# Residue replacements in a nanobody against a Pontibacterium DUF3768 domain-containing protein

Target sequence: MNERTELIRKYNDSFRSRVADPIACQHLIDADLLHIHFTVGIGALTGGGPGYLEILGAVQNAEISEGNDPYGEHDFGAFEHKGAKCYWKFDYYDKLKARGSEDPADLDLTLRVLTIMLASEY

Starting nanobody: QVQLQESGGGLVQAGGSLRLSCVASGRLNSDYFEVWFRQAPGKERKFVAAIDDRATLYAESVKGRFTISRDNAKNTVHLQMNSLKPEDTAVYYCHSVRKQWIRWYWGKGTQVTVSS

The predicted pose of the binder on its target:
């Protein structure tokens, strides 16, 4: 795994490890480093708030299988919540969220969007 | 702070129709999704329909009979309920969720009663 991929992986792991901590997560959001996106399916599955807090915990604790991580970036994973198969996924955008990031290893150029969804919504 | 107010509930005969509305006191936009839930007496609250800027989703029990829609300019979400059955009797709750930050809001509910 090359140095650039290791750095991307490090940032993805670091950000995901903070999503269930409201203070740490808010700091990433305020720094324009992270947006979190829930789909309508997650609204249905969780029964509404406060059920969203549990699913953030599930994303934070989810294991990454090699079958879901072909590039070693830790940018996608599967988990089960309330009997439903779910996915989480990072996408890398520029700071305007207009197109893909020029360098996902550069936090100054990149806004990470973490999407949490049902497998059926992928 | 967003406050949600439901309206349009009432008593209707089986086979009839009702249109529920949910008006938000704050602005709704692409950063939000909305969900209708319903709760029958003595039962847990159940998902009915959801909508955001890209998709709609329906509970299997209402597919083909109910249609959710959203008017962001008016900060309003609608639930068109057709071919109503006695099993649709419940308090219907509007629920709005801000996607970017975990914030959610509940309305106080509107009663729908479907007589046979």
């Amino acid at each position: 795994m090359n140095e650039r991929t290791e750095l991307i992986r490090k940032y993805n792991d670091s950000f995901r490890s903070r999503v269930a901590d409201p203070i740490a997560c808010q700091h990433l959001i305020d720094a324009d480093l992270l947006h979190i996106h829930f789909t309508v399916g997650i609204g249905a599955l969780t029964g509404g708030g406060p059920g969203y807090l549990e699913i953030l915990g599930a994303v934070q604790n989810a294991e990454i299988s090699e079958g879901n991580d072909p590039y070693g970036e830790h940018d996608f994973g599967a988990f089960e919540h309330k009997g439903a198969k779910c996915y989480w996924k990072f996408d890398y955008y520029d700071k305007l969220k207009a197109r893909g990031s020029e360098d996902p290893a550069d936090l100054d150029l990149t806004l990470r969007v973490l999407t949490i969804m049902l497998a059926s919504e992928y | 702070q967003v406050q949600l107010q439901e309206s349009g509930g009432g008593l209707v005969q089986a086979g009839g129709s009702l249109r529920l509305s949910c008006v938000a006191s704050g602005r709704l936009n692409s950063d939000y999704f909305e969900v209708w839930f319903r709760q029958a007496p003595g039962k847990e609250r159940k998902f009915v329909a959801a909508i955001d800027d890209r998709a709609t989703l329906y509970a299997e029990s209402v597919k083909g009979r109910f249609t959710i829609s959203r008017d962001n300019a008016k900060n309003t979400v609608h639930l068109q309920m057709n071919s109503l059955k006695p099993e649709d009797t419940a308090v219907y709750y509007c629920h709005s969720v801000r996607k970017q930050w975990i914030r959610w809001y509940w309305g106080k509910g509107t009663q729908v009663t479907v007589s046979s």

The site combined target helices bearing Gln26, Val40 and Tyr52, a strand from His35 to Phe38, and a glycine-rich loop from Gly47 to Pro50. The nanobody met it with all three CDRs and several framework residues. Numbering is sequential along each chain and follows no antibody scheme. All structures and binding effects were computed rather than measured.

## Step 1: F33M+D52A+V97T

Binder Phe33 touched target Phe38, Val40, Gly43 and Tyr52, while binder Asp52 and Val97 met target Val40 and Tyr52, respectively. The variant's predicted affinity rose above the starting design's, and it became the parent. Met33 kept all but the Phe38 contact, Thr97 stayed on Tyr52, and Ala52 only grazed Val40, which binder Ala55 now reached. Flexible methionine may have fitted more easily, but no replacement was isolated.

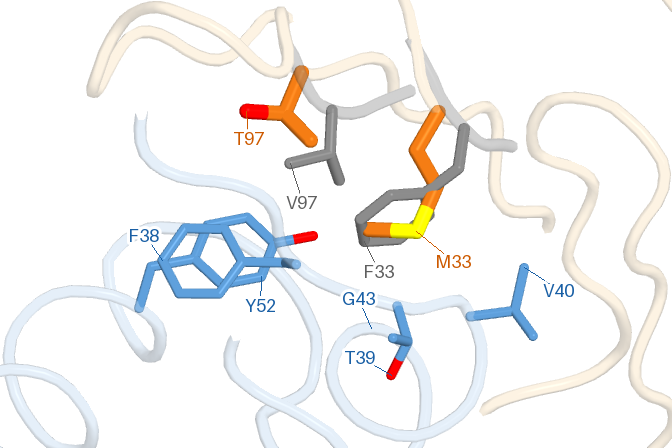
F33M and V97T near target Phe38, Val40 and Tyr52, with old side chains gray, new ones orange and target residues blue. Each close-up shows one of several predicted models, with close polar atoms joined by dashes; a bond that most other predictions lack is treated as absent in the text.

## Step 2: L57W+T97S+W104Y

Binder Leu57 lay against target Val40, Thr97 against Tyr52, and Trp104 against Gly49, Pro50 and Leu53. Introducing these replacements was predicted to weaken binding greatly. No reliable pose emerged. Tryptophan may have crowded Val40, or the smaller CDR3 residues may have covered too little surface.

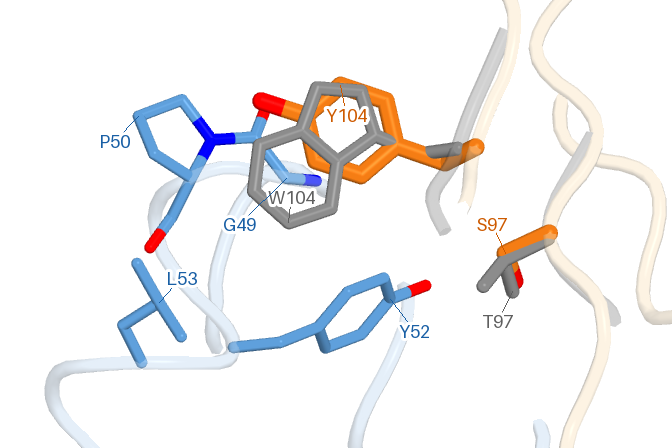
W104Y and T97S, overlaid on the parent's pose, near target Pro50, Tyr52 and Leu53.

## Step 3: A55L+T97S+R103D

Binder Ala55 touched target Val40, Thr97 touched Tyr52, and Arg103 brushed Gln26. Carrying these replacements, the nanobody was modelled as a much weaker binder than the parent. Ser97 added a hydrogen bond to Tyr52, but Leu55 hardly reached Val40 and Asp103 made no lasting contact. Poor leucine fit or the charge reversal may have outweighed the new bond.

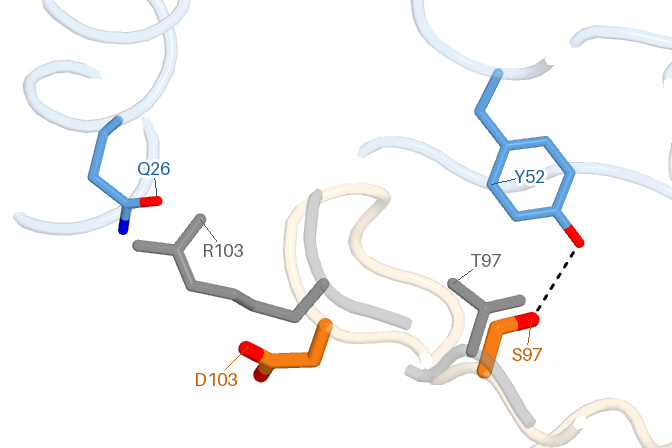
T97S and R103D with target Gln26 and Tyr52.

## Step 4: A50I

Binder Ala50, in CDR2, rested on target Val40. The A50I variant's predicted affinity fell below the parent's. Ile50 additionally reached target Gly43 and Ala44, so lost contact was not the explanation. A branched side chain may have been too bulky so near the helix.

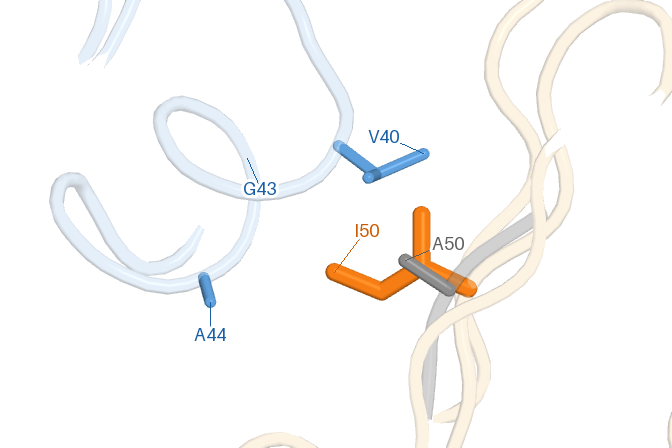
A50I with target Val40, Gly43 and Ala44.

## Step 5: A50D+I51V+T97Y

Binder Ala50 touched target Val40, Ile51 grazed it, and Thr97 met Tyr52. With these replacements introduced, binding was expected to weaken sharply. The variant could not be placed confidently. Burying a carboxylate beside Val40 and forcing a large ring against Tyr52 were both plausible costs.

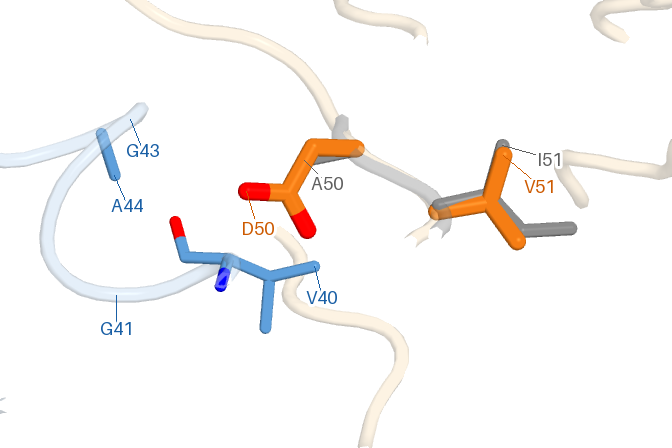
A50D and I51V, overlaid on the parent's pose, near target Val40 and Ala44.

## Step 6: M33F+D53N+R103S

Binder Met33 contacted target Val40, Gly43 and Tyr52; binder Asp53 had no steady partner, and Arg103 brushed target Gln26. This nanobody was predicted to bind far more weakly than the parent. Its pose was uncertain and the cause unclear, since the starting design had accommodated Phe33.

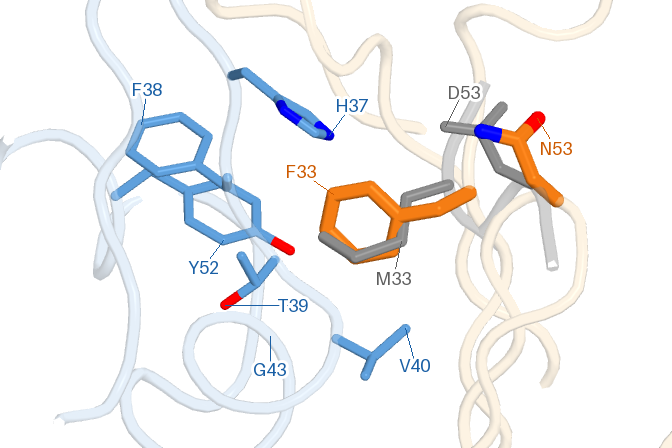
M33F and D53N near target His37, Val40 and Tyr52.

## Step 7: A55G+L57F

Binder Ala55 and Leu57, both in CDR2, lay against target Val40. The variant's computed affinity sank far below the parent's. No dependable pose was found. Glycine may have loosened the loop, or the rigid phenyl ring may have fitted Val40 poorly.

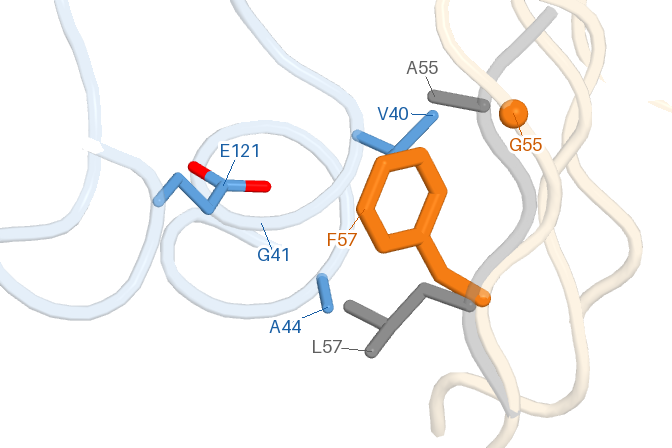
L57F and A55G, overlaid on the parent's pose, near target Val40, Gly41 and Ala44.

## Step 8: M33T

Binder Met33, in CDR1, spanned target Val40, Gly43 and Tyr52. Introducing M33T alone was predicted to weaken binding severely. The complex could not be modelled confidently. Short, polar threonine probably could not fill the nonpolar space that methionine had occupied.

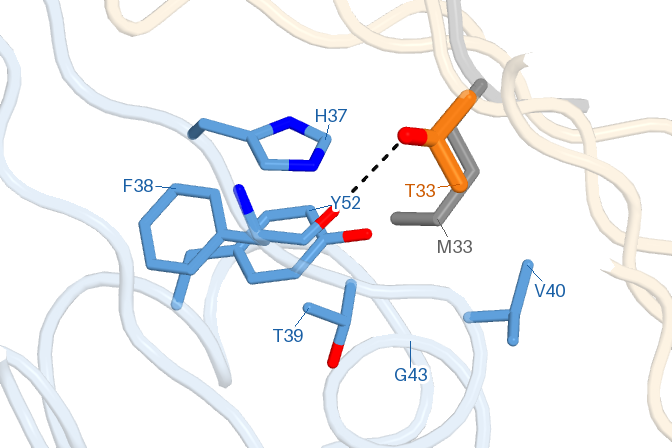
M33T with target Val40, Gly43 and Tyr52.

## Step 9: T97G+I102T

In the binder's CDR3, Thr97 touched target Tyr52, and Ile102 touched target Cys25, Ile36 and Leu56. Carrying both replacements, the nanobody was expected to be a much weaker binder. It had no well-defined pose. Both replacements removed nonpolar surface, which probably undermined the loop's packing.

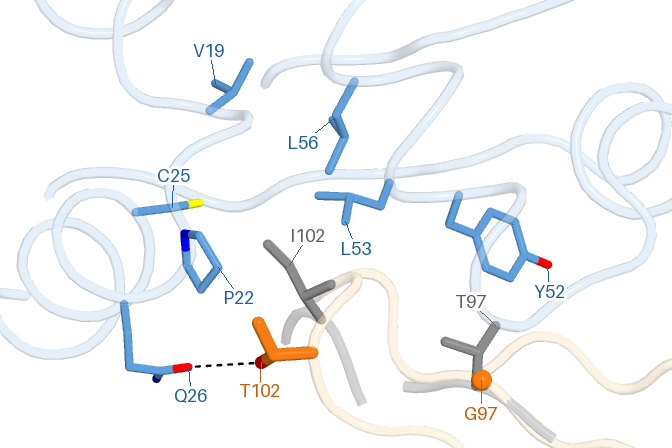
I102T and T97G near target Cys25, Tyr52 and Leu56.

## Step 10: A52D+Q100N

Binder Ala52 grazed target Val40, and Gln100 lay on target His35. The variant's predicted affinity exceeded the parent's, and it became the new parent. Restored Asp52 settled against Val40 as binder Ala55 left it, while Asn100 kept His35 and hydrogen-bonded to target Lys97. Either the fuller packing or the polar contact could have helped.

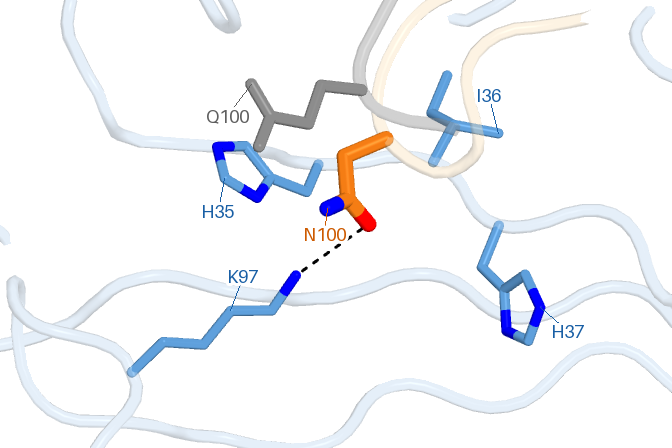
Q100N with target His35 and Lys97.

## Step 11: I51W

Binder Ile51, in CDR2, made only slight contact with target Val40. With I51W introduced, binding was predicted to stay about the same, and the parent was kept. Trp51 was equally peripheral, suggesting that this side chain pointed largely away from the target.

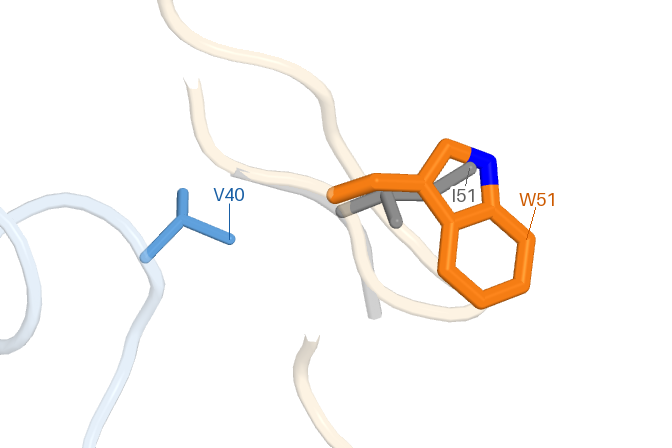
I51W with target Val40.

## Step 12: M33F+W104T

Binder Met33 touched target Thr39, Val40, Gly43 and Tyr52, while Trp104 covered target Gly49, Pro50 and Leu53. Carrying this pair, the nanobody was modelled as a far weaker binder. No trustworthy pose resulted. Losing the broad indole surface was a likely cost, although Phe33 may have contributed.

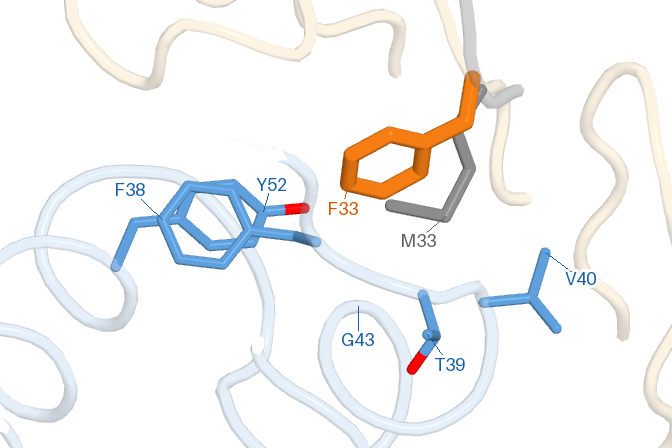
M33F with target Thr39, Val40 and Tyr52.

## Step 13: K99D

Binder Lys99, in CDR3, rested on target His37. The K99D variant's predicted affinity rose above the parent's, and the replacement was carried forward. Asp99 formed a backbone-to-backbone hydrogen bond with target Ile36. Binder Asp31 gained a salt bridge to target Lys97, while binder His95 hydrogen-bonded to target Tyr52 and Trp104 packed against it. Binder Trp101 and Ile102 lost target Ile29 and Leu56, respectively. Reversing the charge near Lys97 may have relieved repulsion and let the loop reseat.

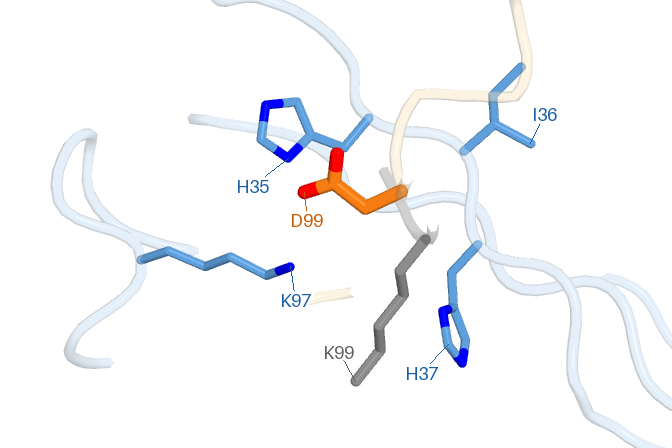
K99D with target Ile36, His37 and Lys97.

## Step 14: L57Q

Binder Leu57 contacted target Val40. Introducing L57Q was expected to weaken binding. Gln57 kept the contact, but its polar amide was probably a poorer partner than leucine for valine's methyl groups.

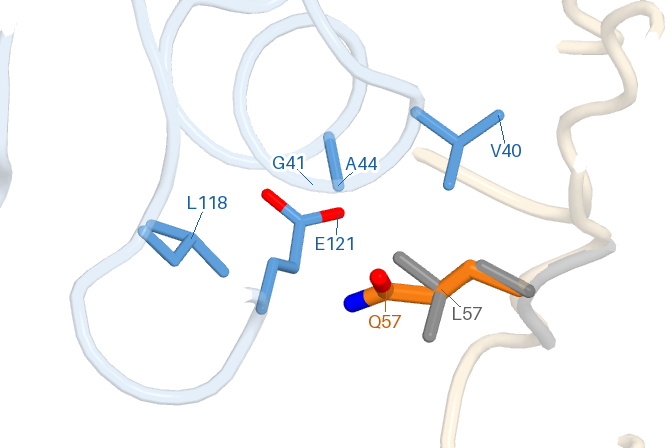
L57Q near target Val40, Gly41 and Ala44.

## Step 15: M33L+T97I

Binder Met33 touched target Val40 and Gly43, and Thr97 touched target Tyr52. Carrying both replacements, the nanobody was predicted to bind about as well as the parent, which was retained. Leu33 met target Phe38, Thr39 and Val40, and Ile97 met Phe38 and Tyr52. One nonpolar arrangement apparently substituted for another.

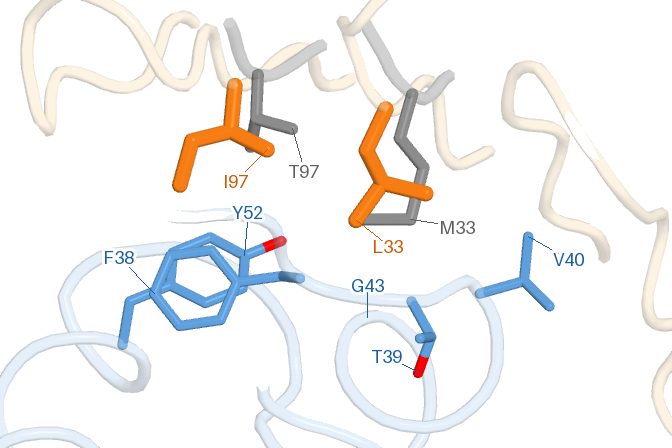
M33L and T97I with target Phe38, Val40 and Tyr52.

## Step 16: D52S+L57H+I102V

Binder Asp52 and Leu57 touched target Val40, and Ile102 touched target Cys25 and Gln26. The variant's computed affinity dropped far below the parent's. His57 stayed on Val40, but Ser52 only skimmed it, and Val102 scarcely reached target Pro22 and Gln26. Binder Trp104 also lost Tyr52. Shorter side chains probably loosened two patches at once, and polar histidine may have added to the cost.

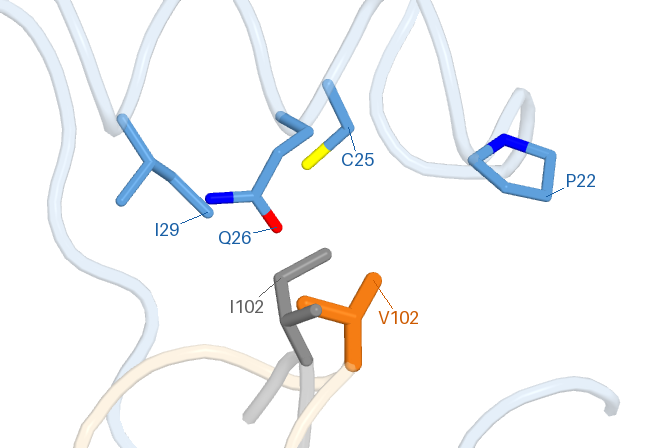
I102V with target Pro22, Cys25 and Gln26.

## Step 17: R54T+L57A

Binder Arg54 brushed target His37, and Leu57 lay on target Val40. With this pair introduced, binding was predicted to weaken. Thr54 had no stable partner, Ala57 still touched Val40, and binder Trp104 and Trp106 lost their packing against target Tyr52 and Gly48, respectively. The smaller residues may have let the nanobody shift.

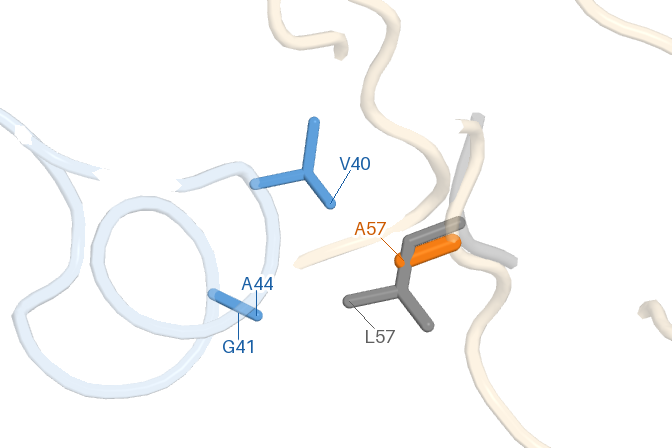
L57A with target Val40, Gly41 and Ala44.

## Final design

The best design came from step 13 and carried F33M+V97T+K99D+Q100N, position 52 having returned to aspartate. It was predicted to bind far better than the start, with a confidently modelled interface.

Final sequence: QVQLQESGGGLVQAGGSLRLSCVASGRLNSDYMEVWFRQAPGKERKFVAAIDDRATLYAESVKGRFTISRDNAKNTVHLQMNSLKPEDTAVYYCHSTRDNWIRWYWGKGTQVTVSS

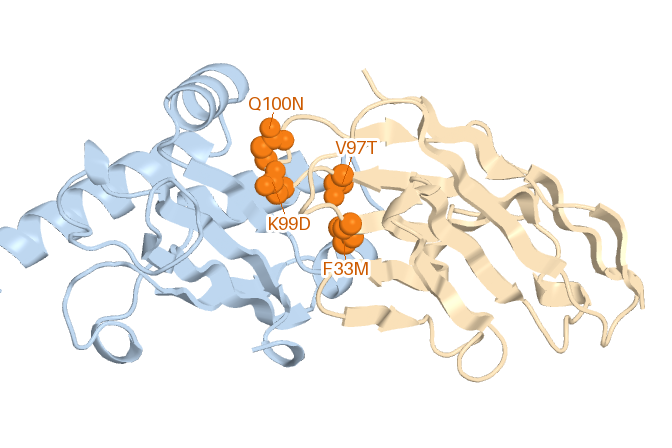
The final complex, with the target pale blue, the binder pale orange and side chains differing from the start as orange spheres.

## What the target wanted from a binder

The predictions favored close, mostly nonpolar packing around target Val40, supplied by binder Met33, Ala50, Asp52 and Leu57. Position 50 suited a small residue, and no variant replacing Leu57 matched its parent. Met33 with Thr97 and Leu33 with Ile97 served about equally between target Val40 and Tyr52.

Binder Phe37, His95, Trp104 and Trp106 covered the target's glycine-rich loop, while Trp101 and Ile102 supplied large nonpolar surfaces near target Cys25, although none was tested alone. Beside the target strand, the predictions favored aspartate over lysine at binder position 99. Asn100 was favored only jointly with Asp52 and finally lay against target Ile29.

The clearest things to avoid were threonine at binder position 33, isoleucine's bulk at 50 and glutamine's polarity at 57. Combined replacements also argued, less directly, against shrinking positions 97, 102 and 104 or replacing Arg103.